Engineer: What is the target, and where does the antibody sit?

Analyst: It is a thioesterase domain-containing protein, possibly just one domain of it. The site spans several strands, their adjoining loops and a little helix.

Engineer: Here is the target: MIDKLAAALPTTQAKRDTTALLKGVPFAAFLGVRLELAGDELTAHLPFAPHLIGNPMIPALHGGVIGAFMEITAMAQLALHKNFEQAPKPIDVTVQYLRSGRAEETYARAIVNRVGRTVANVEVTAWQDQIAHPIATLQAHFLLA

And the starting antibody Fv: VH: QVQLKQSDAELVKPGASVKISCKASGYDFTDYSMHWVKQKPEQGLDWIGYIDPNNGYTKYNEKFKDKVTLTADKSSSTASMHLNSLTSEDSAVYFCKRGLFGPPYWGQGTTLTVSS VL: DILMTQSHKFMSTSVGDRVSITCKASQDLQTYVAWYQQKPGRSPKVLIYSASKRHTGVPDRFTGSGSGTDFTLTISNVQSEDLTDYFCQQYLSTPVTFGVGTKLELK

In silico complex, binder last:
Amino acid sequence: MIDKLAAALPTTQAKRDTTALLKGVPFAAFLGVRLELAGDELTAHLPFAPHLIGNPMIPALHGGVIGAFMEITAMAQLALHKNFEQAPKPIDVTVQYLRSGRAEETYARAIVNRVGRTVANVEVTAWQDQIAHPIATLQAHFLLA
Amino acid sequence: QVQLKQSDAELVKPGASVKISCKASGYDFTDYSMHWVKQKPEQGLDWIGYIDPNNGYTKYNEKFKDKVTLTADKSSSTASMHLNSLTSEDSAVYFCKRGLFGPPYWGQGTTLTVSS
Amino acid sequence: DILMTQSHKFMSTSVGDRVSITCKASQDLQTYVAWYQQKPGRSPKVLIYSASKRHTGVPDRFTGSGSGTDFTLTISNVQSEDLTDYFCQQYLSTPVTFGVGTKLELK
Repeated sequence: MIDKLAAALPTTQAKRDTTALLKGVPFAAFLGVRLELAGDELTAHLPFAPHLIGNPMIPALHGGVIGAFMEITAMAQLALHKNFEQAPKPIDVTVQYLRSGRAEETYARAIVNRVGRTVANVEVTAWQDQIAHPIATLQAHFLLA
Repeated sequence: QVQLKQSDAELVKPGASVKISCKASGYDFTDYSMHWVKQKPEQGLDWIGYIDPNNGYTKYNEKFKDKVTLTADKSSSTASMHLNSLTSEDSAVYFCKRGLFGPPYWGQGTTLTVSS
Repeated sequence: DILMTQSHKFMSTSVGDRVSITCKASQDLQTYVAWYQQKPGRSPKVLIYSASKRHTGVPDRFTGSGSGTDFTLTISNVQSEDLTDYFCQQYLSTPVTFGVGTKLELK
């Protein structure tokens, strides 16, 4: 996954080939994840689709879907930051589910706090209407090469 | 090169319906949502909604949900906006736009004039 | 809906001047703001994204600043081709919303 993301990105930021980033990630395609890159700003978009529902009574998005969406966002942001010979592996992933995701589109943005030689730290915020009122957050450390 | 080419200007009578099209080229049409924006002089720009060409999912600004229907045809890489029950308030320039975030790909605009 | 307010519909300036166009949001946007230039009969052209980052090919006399609820587009050394419309857009959430615009005119 991350190796294909890294290979797709290194050439230039002027190339808006964010879709190539995800083509090697079948689960991202199943979720319908889109990445929009404006200059160096990456915003991830999870369009709503009925197969994303975990609790049909509310309805609410599946927590696993939201978690996977944030992890994909973190990896994509990390791939913009550095070329990797091997896919980074998550070492420590903490997800906080703050409120139910409605049957609506979801957005995410990641911040790379540090990219060391062997470890990277990435934070993700996911929201639906306002970033100040997220539905979930993720913090992770990734083992690099 | 990414290009969004919209259909020609329309002059229509009140009560009619119209279809405005937006043909995409230079990228995989199904990889980005297509957004629509209405512009009236001195009232600025209004976001109408979007369609996901991959699965047909749509979202509408509440202001437009009873006025507008969005469609997409993968085989022709064409998104379309259908406006019904036209009134003079629908006279505007309508733009298609690739994606929600980040700029730079707008269609050239389609002028709709609703005149009795 | 997030309201984007541009307090001046018109601003007068001279070639060579420095002018600042402001935009206020009804809620915290962090930096999810873009600025557009639009010439008559043309589609909008992005100048600034992420509140302060210049889009590719935009002259450096255009600068954006601000965060939260208060945003500014500054044009230094105004050129005659800059005498047109400018508007802000929030892209934090849907519905995305726009300021009504500020028309920059020759004094």

Analyst: Numbering runs sequentially along each chain. Every structure and outcome here is a model's prediction, not a laboratory measurement. Each trial is compared with the reference, the best design so far.

Engineer: What does heavy D31A/L100S with light Y49V do?

Analyst: It is less likely to bind, by the model. In the reference, the backbones of heavy D31 and L100 hydrogen-bond to target R34 and E36. Heavy L100 also rests on target Y107, and light Y49 on target A38 and G39. Smaller side chains may sacrifice that packing, but the variant has no reliable placement.

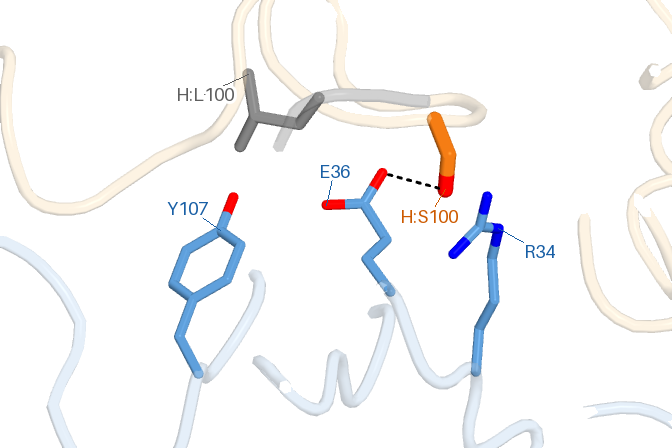
Heavy L100S near target R34, E36 and Y107, with the old side chain gray, the new one orange and target residues blue. These views use one predicted model apiece and draw its polar contacts as dashes; a bond that most other predictions lack is treated as absent in the text.

Engineer: And heavy D31T/K59R/F101K?

Analyst: The model again makes binding less likely, and cannot place the antibody confidently. Heavy K59 normally forms a salt bridge with target E105, while heavy F101 lies against target E36, T43 and Y107. Lysine may suit that ring's surroundings poorly, though it isn't tested alone.

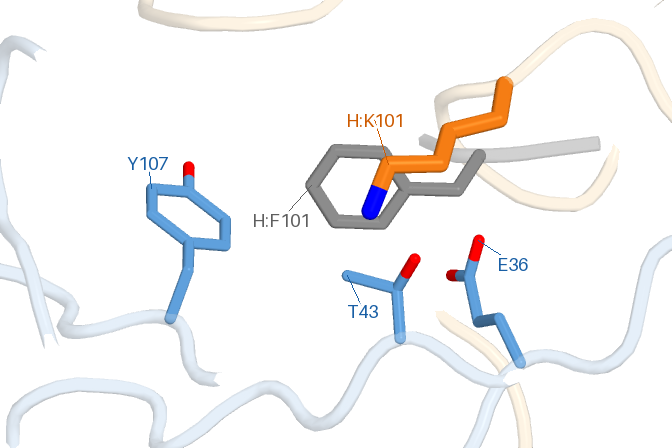
Heavy F101K, laid onto the reference pose, with target E36, T43 and Y107.

Engineer: What about heavy D31Y/S33N?

Analyst: This is more likely to bind, by the model, and becomes the reference. Position 31, in the first heavy loop, trades a backbone hydrogen bond to target R34 for packing against target T19, L22 and K23. Heavy N33, like the serine, only grazes the target. The ring's broad surface plausibly helps, but the changes come together.

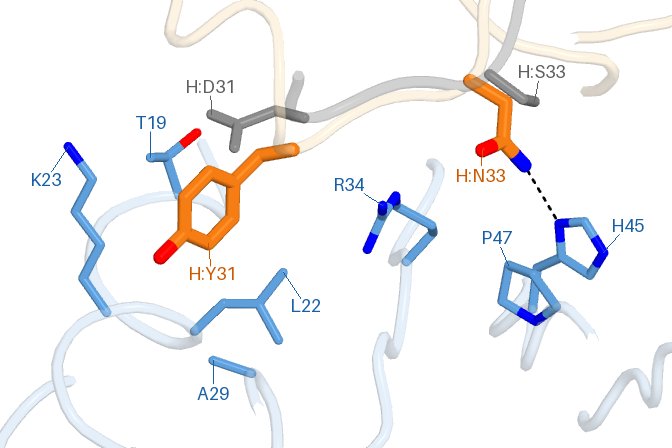
Heavy D31Y/S33N with target T19, L22, K23 and R34.

Engineer: How does heavy Y31D/F101W fare?

Analyst: Predicted binding becomes far less likely, with no dependable pose. Aspartate removes the ring at heavy 31, and tryptophan may be too bulky where heavy F101 meets target T43 and Y107. Either could be responsible.

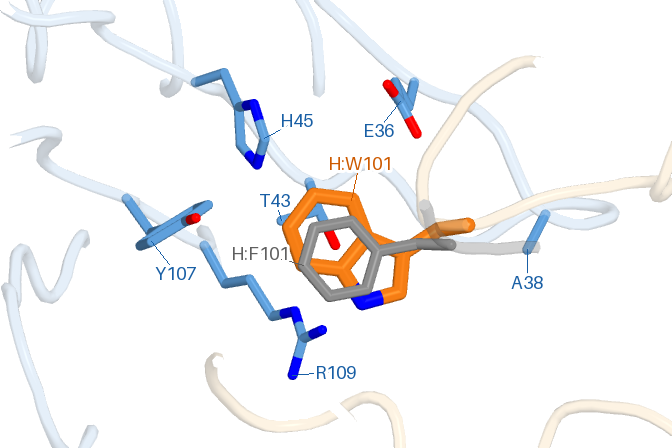
Heavy F101W with target E36, T43 and Y107.

Engineer: And heavy L100Q with light Y49D?

Analyst: The model finds it more likely to bind, so both carry forward. Heavy Q100 keeps the backbone bond to target E36, while light D49, in the framework, loses tyrosine's hydrogen bond to target A38 and its packing. The pose shifts: heavy Y31 leaves target L22 and K23 for R34, heavy N33 bonds to target E105, and heavy Y57 leaves target F48. The benefit may lie in this repositioning.

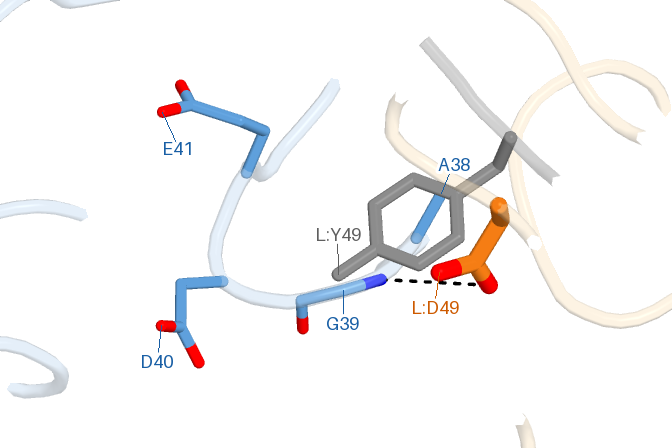
Light Y49D with target A38, G39, D40 and E41.

Engineer: What happens with heavy Y31D/G102Q?

Analyst: It is far less likely to bind, by the model. Heavy D31 forms a salt bridge with target K23 but gives up target T19 and R34. In the third heavy loop, position 102 loses its backbone bond to target E36, and F101 stops packing there as the pose moves. The new charge pair apparently cannot compensate.

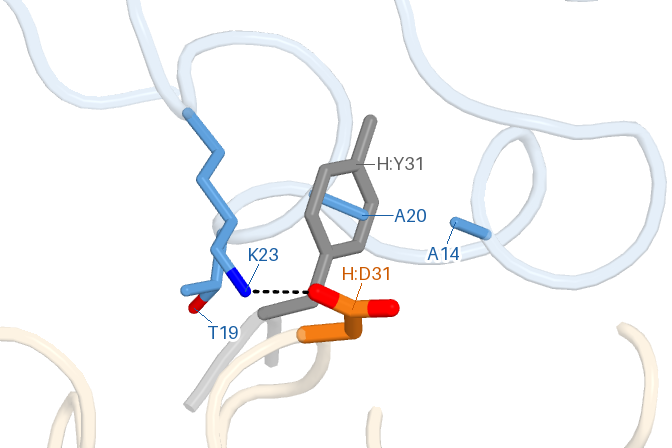
Heavy Y31D, with the old binder laid onto the new pose, near target T19 and K23.

Engineer: And heavy P103E with light S50L?

Analyst: Binding is far less likely in the prediction, and the placement is uncertain. Heavy P103 only brushes target L37, and light S50 target A38, G39 and E41. Such faint contacts explain little, though glutamate both removes proline's rigidity and adds negative charge near an acidic surface.

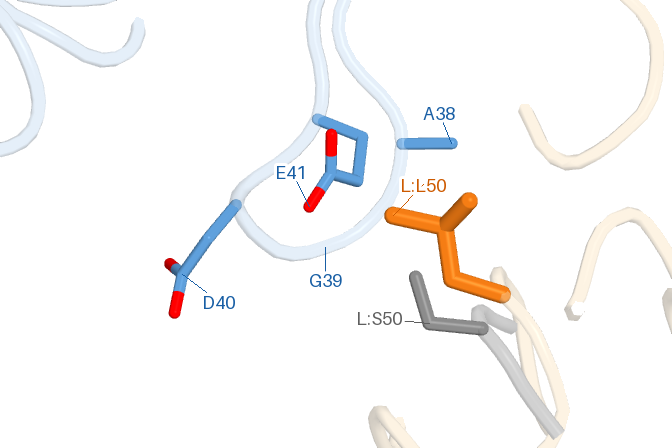
Light S50L, laid onto the reference pose, with target A38, G39 and E41.

Engineer: What of light D49Y/L92V/T94I?

Analyst: By the model it is more likely to bind, and it becomes the reference. Restored light Y49 packs on target A38, and heavy F101 gains target W127. Yet in the third light loop, V92 loses its hold on target R109 and I131, and I94 on target Y107 and D129. The gains may outweigh these losses, but no single change can be credited.

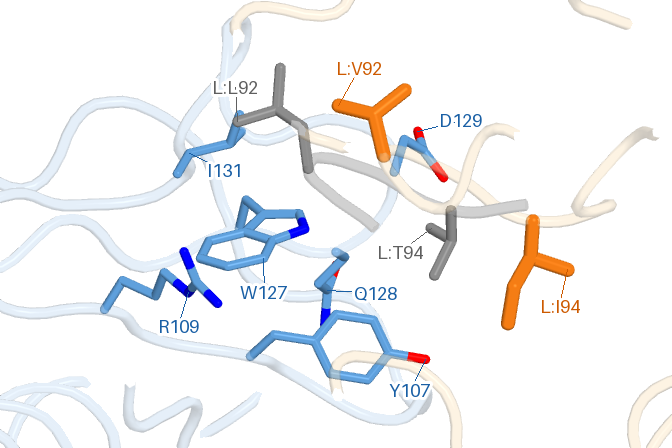
Light L92V/T94I with target Y107, R109, D129 and I131.

Engineer: How about heavy G99R with light S50Y/K53H?

Analyst: The model rates it far less likely to bind. Heavy R99 gains a salt bridge with target E36. However, light Y50 replaces serine's hydrogen bond to target E41 with packing, and light H53 loses lysine's salt bridges to target D40 and E41. That acidic pair probably prefers polar and positive partners.

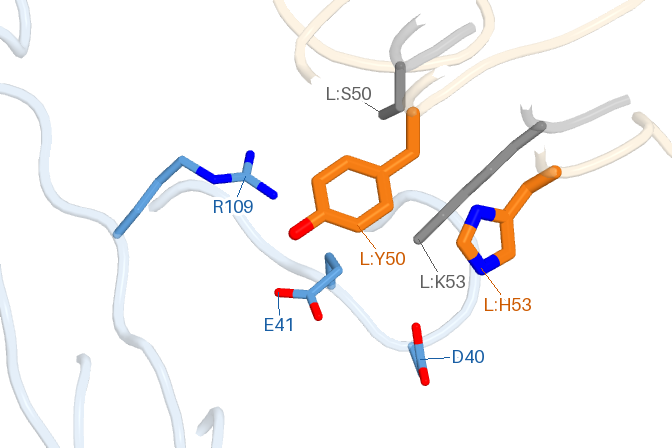
Light S50Y/K53H with target D40, E41 and R109.

Engineer: And heavy F101S/P103Q?

Analyst: It is about as likely to bind, by the model, so the reference stays. Heavy S101 gives up packing on target T43, H45, Y107 and W127, but keeps its backbone bond to target E36 and adds a side-chain one. Heavy Q103 packs on target L37 as well as A38, while heavy Y31 moves from target R34 to K23. The ring at 101 seems replaceable, at least in this pairing.

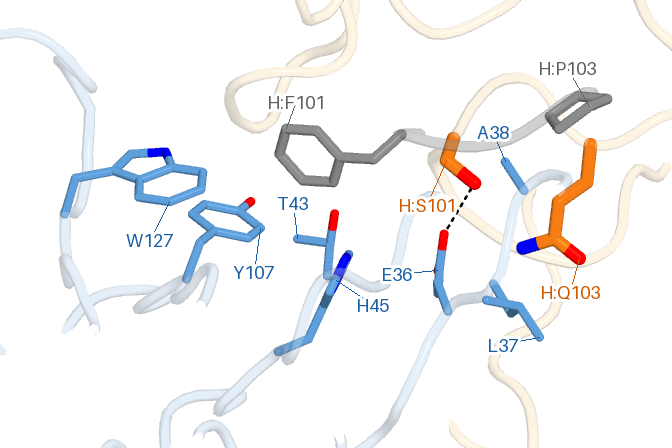
Heavy F101S/P103Q with target E36, L37, A38 and Y107.

Engineer: What does heavy Y31D/Y32F/Q100L give?

Analyst: A design far less likely to bind, the model says. Heavy F32 gains packing on target E36, and the backbone bonds at heavy 31 and 100 survive. But heavy D31 loses tyrosine's packing and its bond to target L35, and heavy L100 loses glutamine's bond and packing with target Y107. Backbone contacts alone seem insufficient.

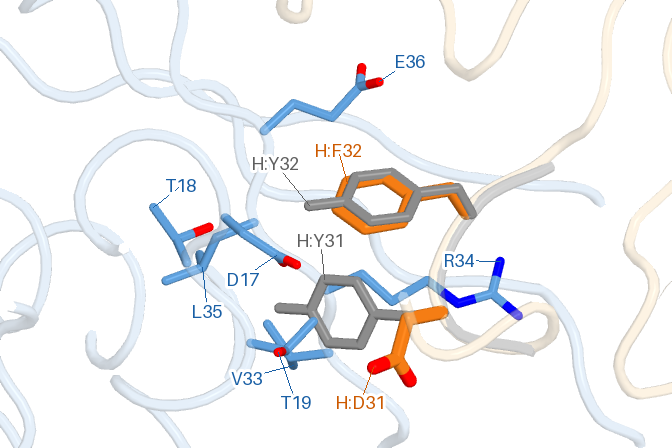
Heavy Y31D/Y32F with target T19, R34, L35 and E36.

Engineer: And heavy Y31I/K59I with light K53Y?

Analyst: Its predicted likelihood of binding falls sharply, and no trustworthy pose emerges. Besides removing heavy Y31, it takes away the lysines pairing heavy 59 with target E104 and light 53 with target D40 and E41. Neutral replacements cannot form those salt bridges, which probably contributes.

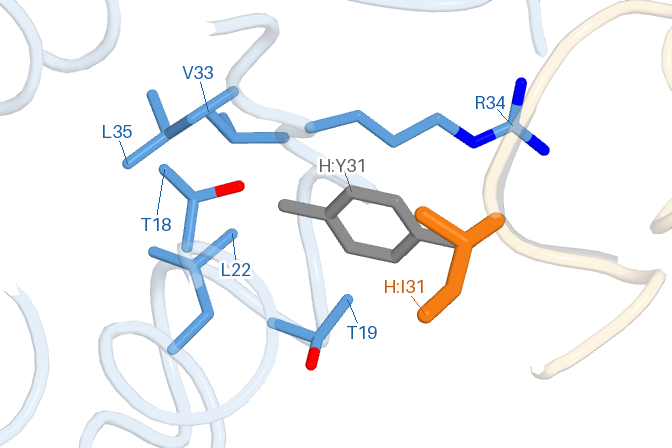
Heavy Y31I, laid onto the reference pose, with target T19, R34 and L35.

Engineer: What about heavy G102R with light V92Y/S93K?

Analyst: It is far less likely to bind, by the model. Heavy R102 reaches target A38 and E41, light Y92 packs on target I131, and light K93 retains target Q130. But heavy 102 loses its backbone bond to target E36, heavy P103 leaves target A38, and heavy Y31 releases target L35. Glycine may allow a loop shape that larger residues disturb.

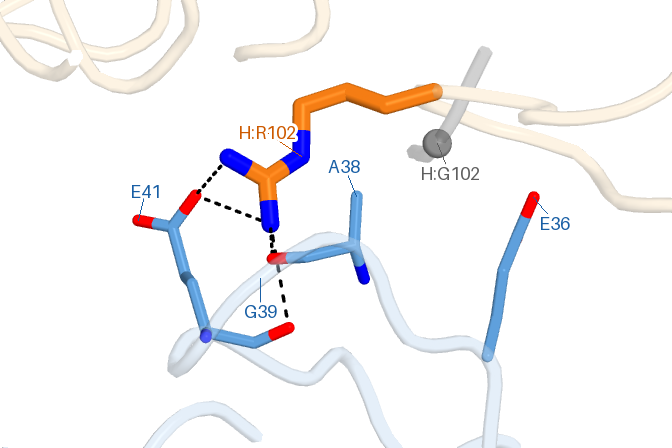
Heavy G102R with target E36, A38 and E41.

Engineer: And heavy Y31F/D52Y?

Analyst: Here the model makes binding much less likely. Heavy F31 still meets target R34 but loses target T19 and, lacking a hydroxyl, the bond to target L35. In the second heavy loop, Y52 exchanges aspartate's salt bridge with target R34 for packing on target P47. Heavy T30 and N33 also release that arginine, suggesting its polar network matters.

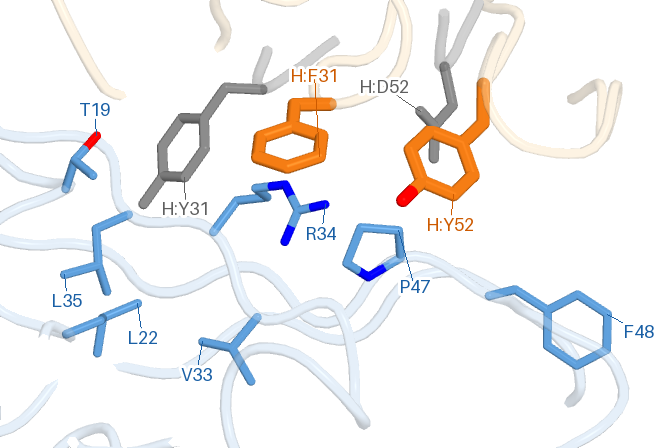
Heavy Y31F/D52Y with target R34, L35 and P47.

Engineer: How does heavy Y32W/Y50W/G102E do?

Analyst: It comes out far less likely to bind in the model. Heavy W32 remains peripheral, and heavy W50 swaps a hydrogen bond to target E105 for packing. Heavy E102 keeps the backbone bond to target E36, so losing that bond cannot explain every setback at 102. An extra acid near target E36 and E41 may be unfavorable.

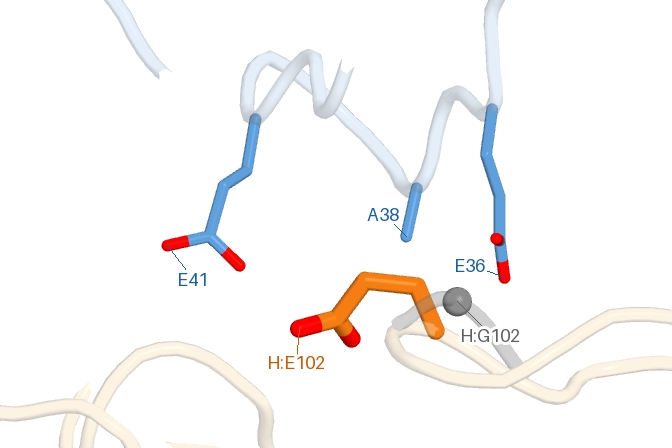
Heavy G102E with target E36, A38 and E41.

Engineer: Which design is best overall?

Analyst: The one with heavy D31Y/S33N/L100Q and light L92V/T94I, with light 49 back at tyrosine. By the model, it is far more likely to bind than the start, and its interface is confidently predicted.

Its sequence is: VH: QVQLKQSDAELVKPGASVKISCKASGYDFTYYNMHWVKQKPEQGLDWIGYIDPNNGYTKYNEKFKDKVTLTADKSSSTASMHLNSLTSEDSAVYFCKRGQFGPPYWGQGTTLTVSS VL: DILMTQSHKFMSTSVGDRVSITCKASQDLQTYVAWYQQKPGRSPKVLIYSASKRHTGVPDRFTGSGSGTDFTLTISNVQSEDLTDYFCQQYVSIPVTFGVGTKLELK

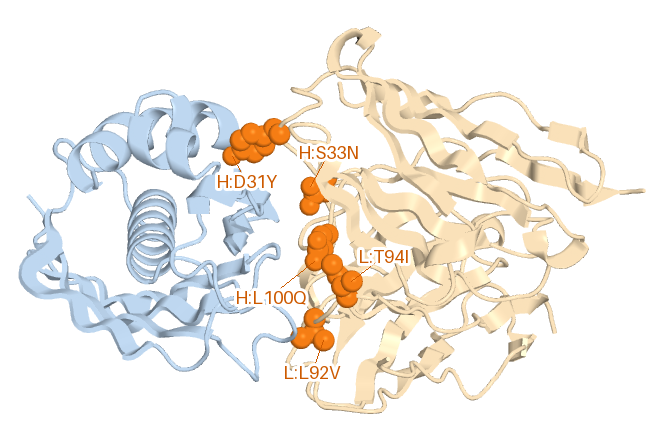
The final complex, with the target pale blue, the binder pale orange and side chains differing from the start as orange spheres.

Engineer: So what does this target want?

Analyst: The predictions favor surrounding target R34 with heavy T30's backbone, a tyrosine at heavy 31, an asparagine at 33 and an acid at 52. They favor backbone bonds from heavy 100 through 102 to target E36, with glutamine at 100 reaching target Y107 and glycine at 102. Heavy 101 accommodates phenylalanine, or serine alongside Q103.

The target's acids suit lysines at heavy 59 and light 53, and hydroxyls at heavy 50 and light 50. Aromatic rings at heavy 57, light 32 and light 49 cover target F48, I131 and A38, respectively.

The predictions argue against replacing heavy Y31, enlarging heavy G102, or trading salt bridges and hydrogen bonds for bulk. Those changes always come with others, so each warning remains an inference.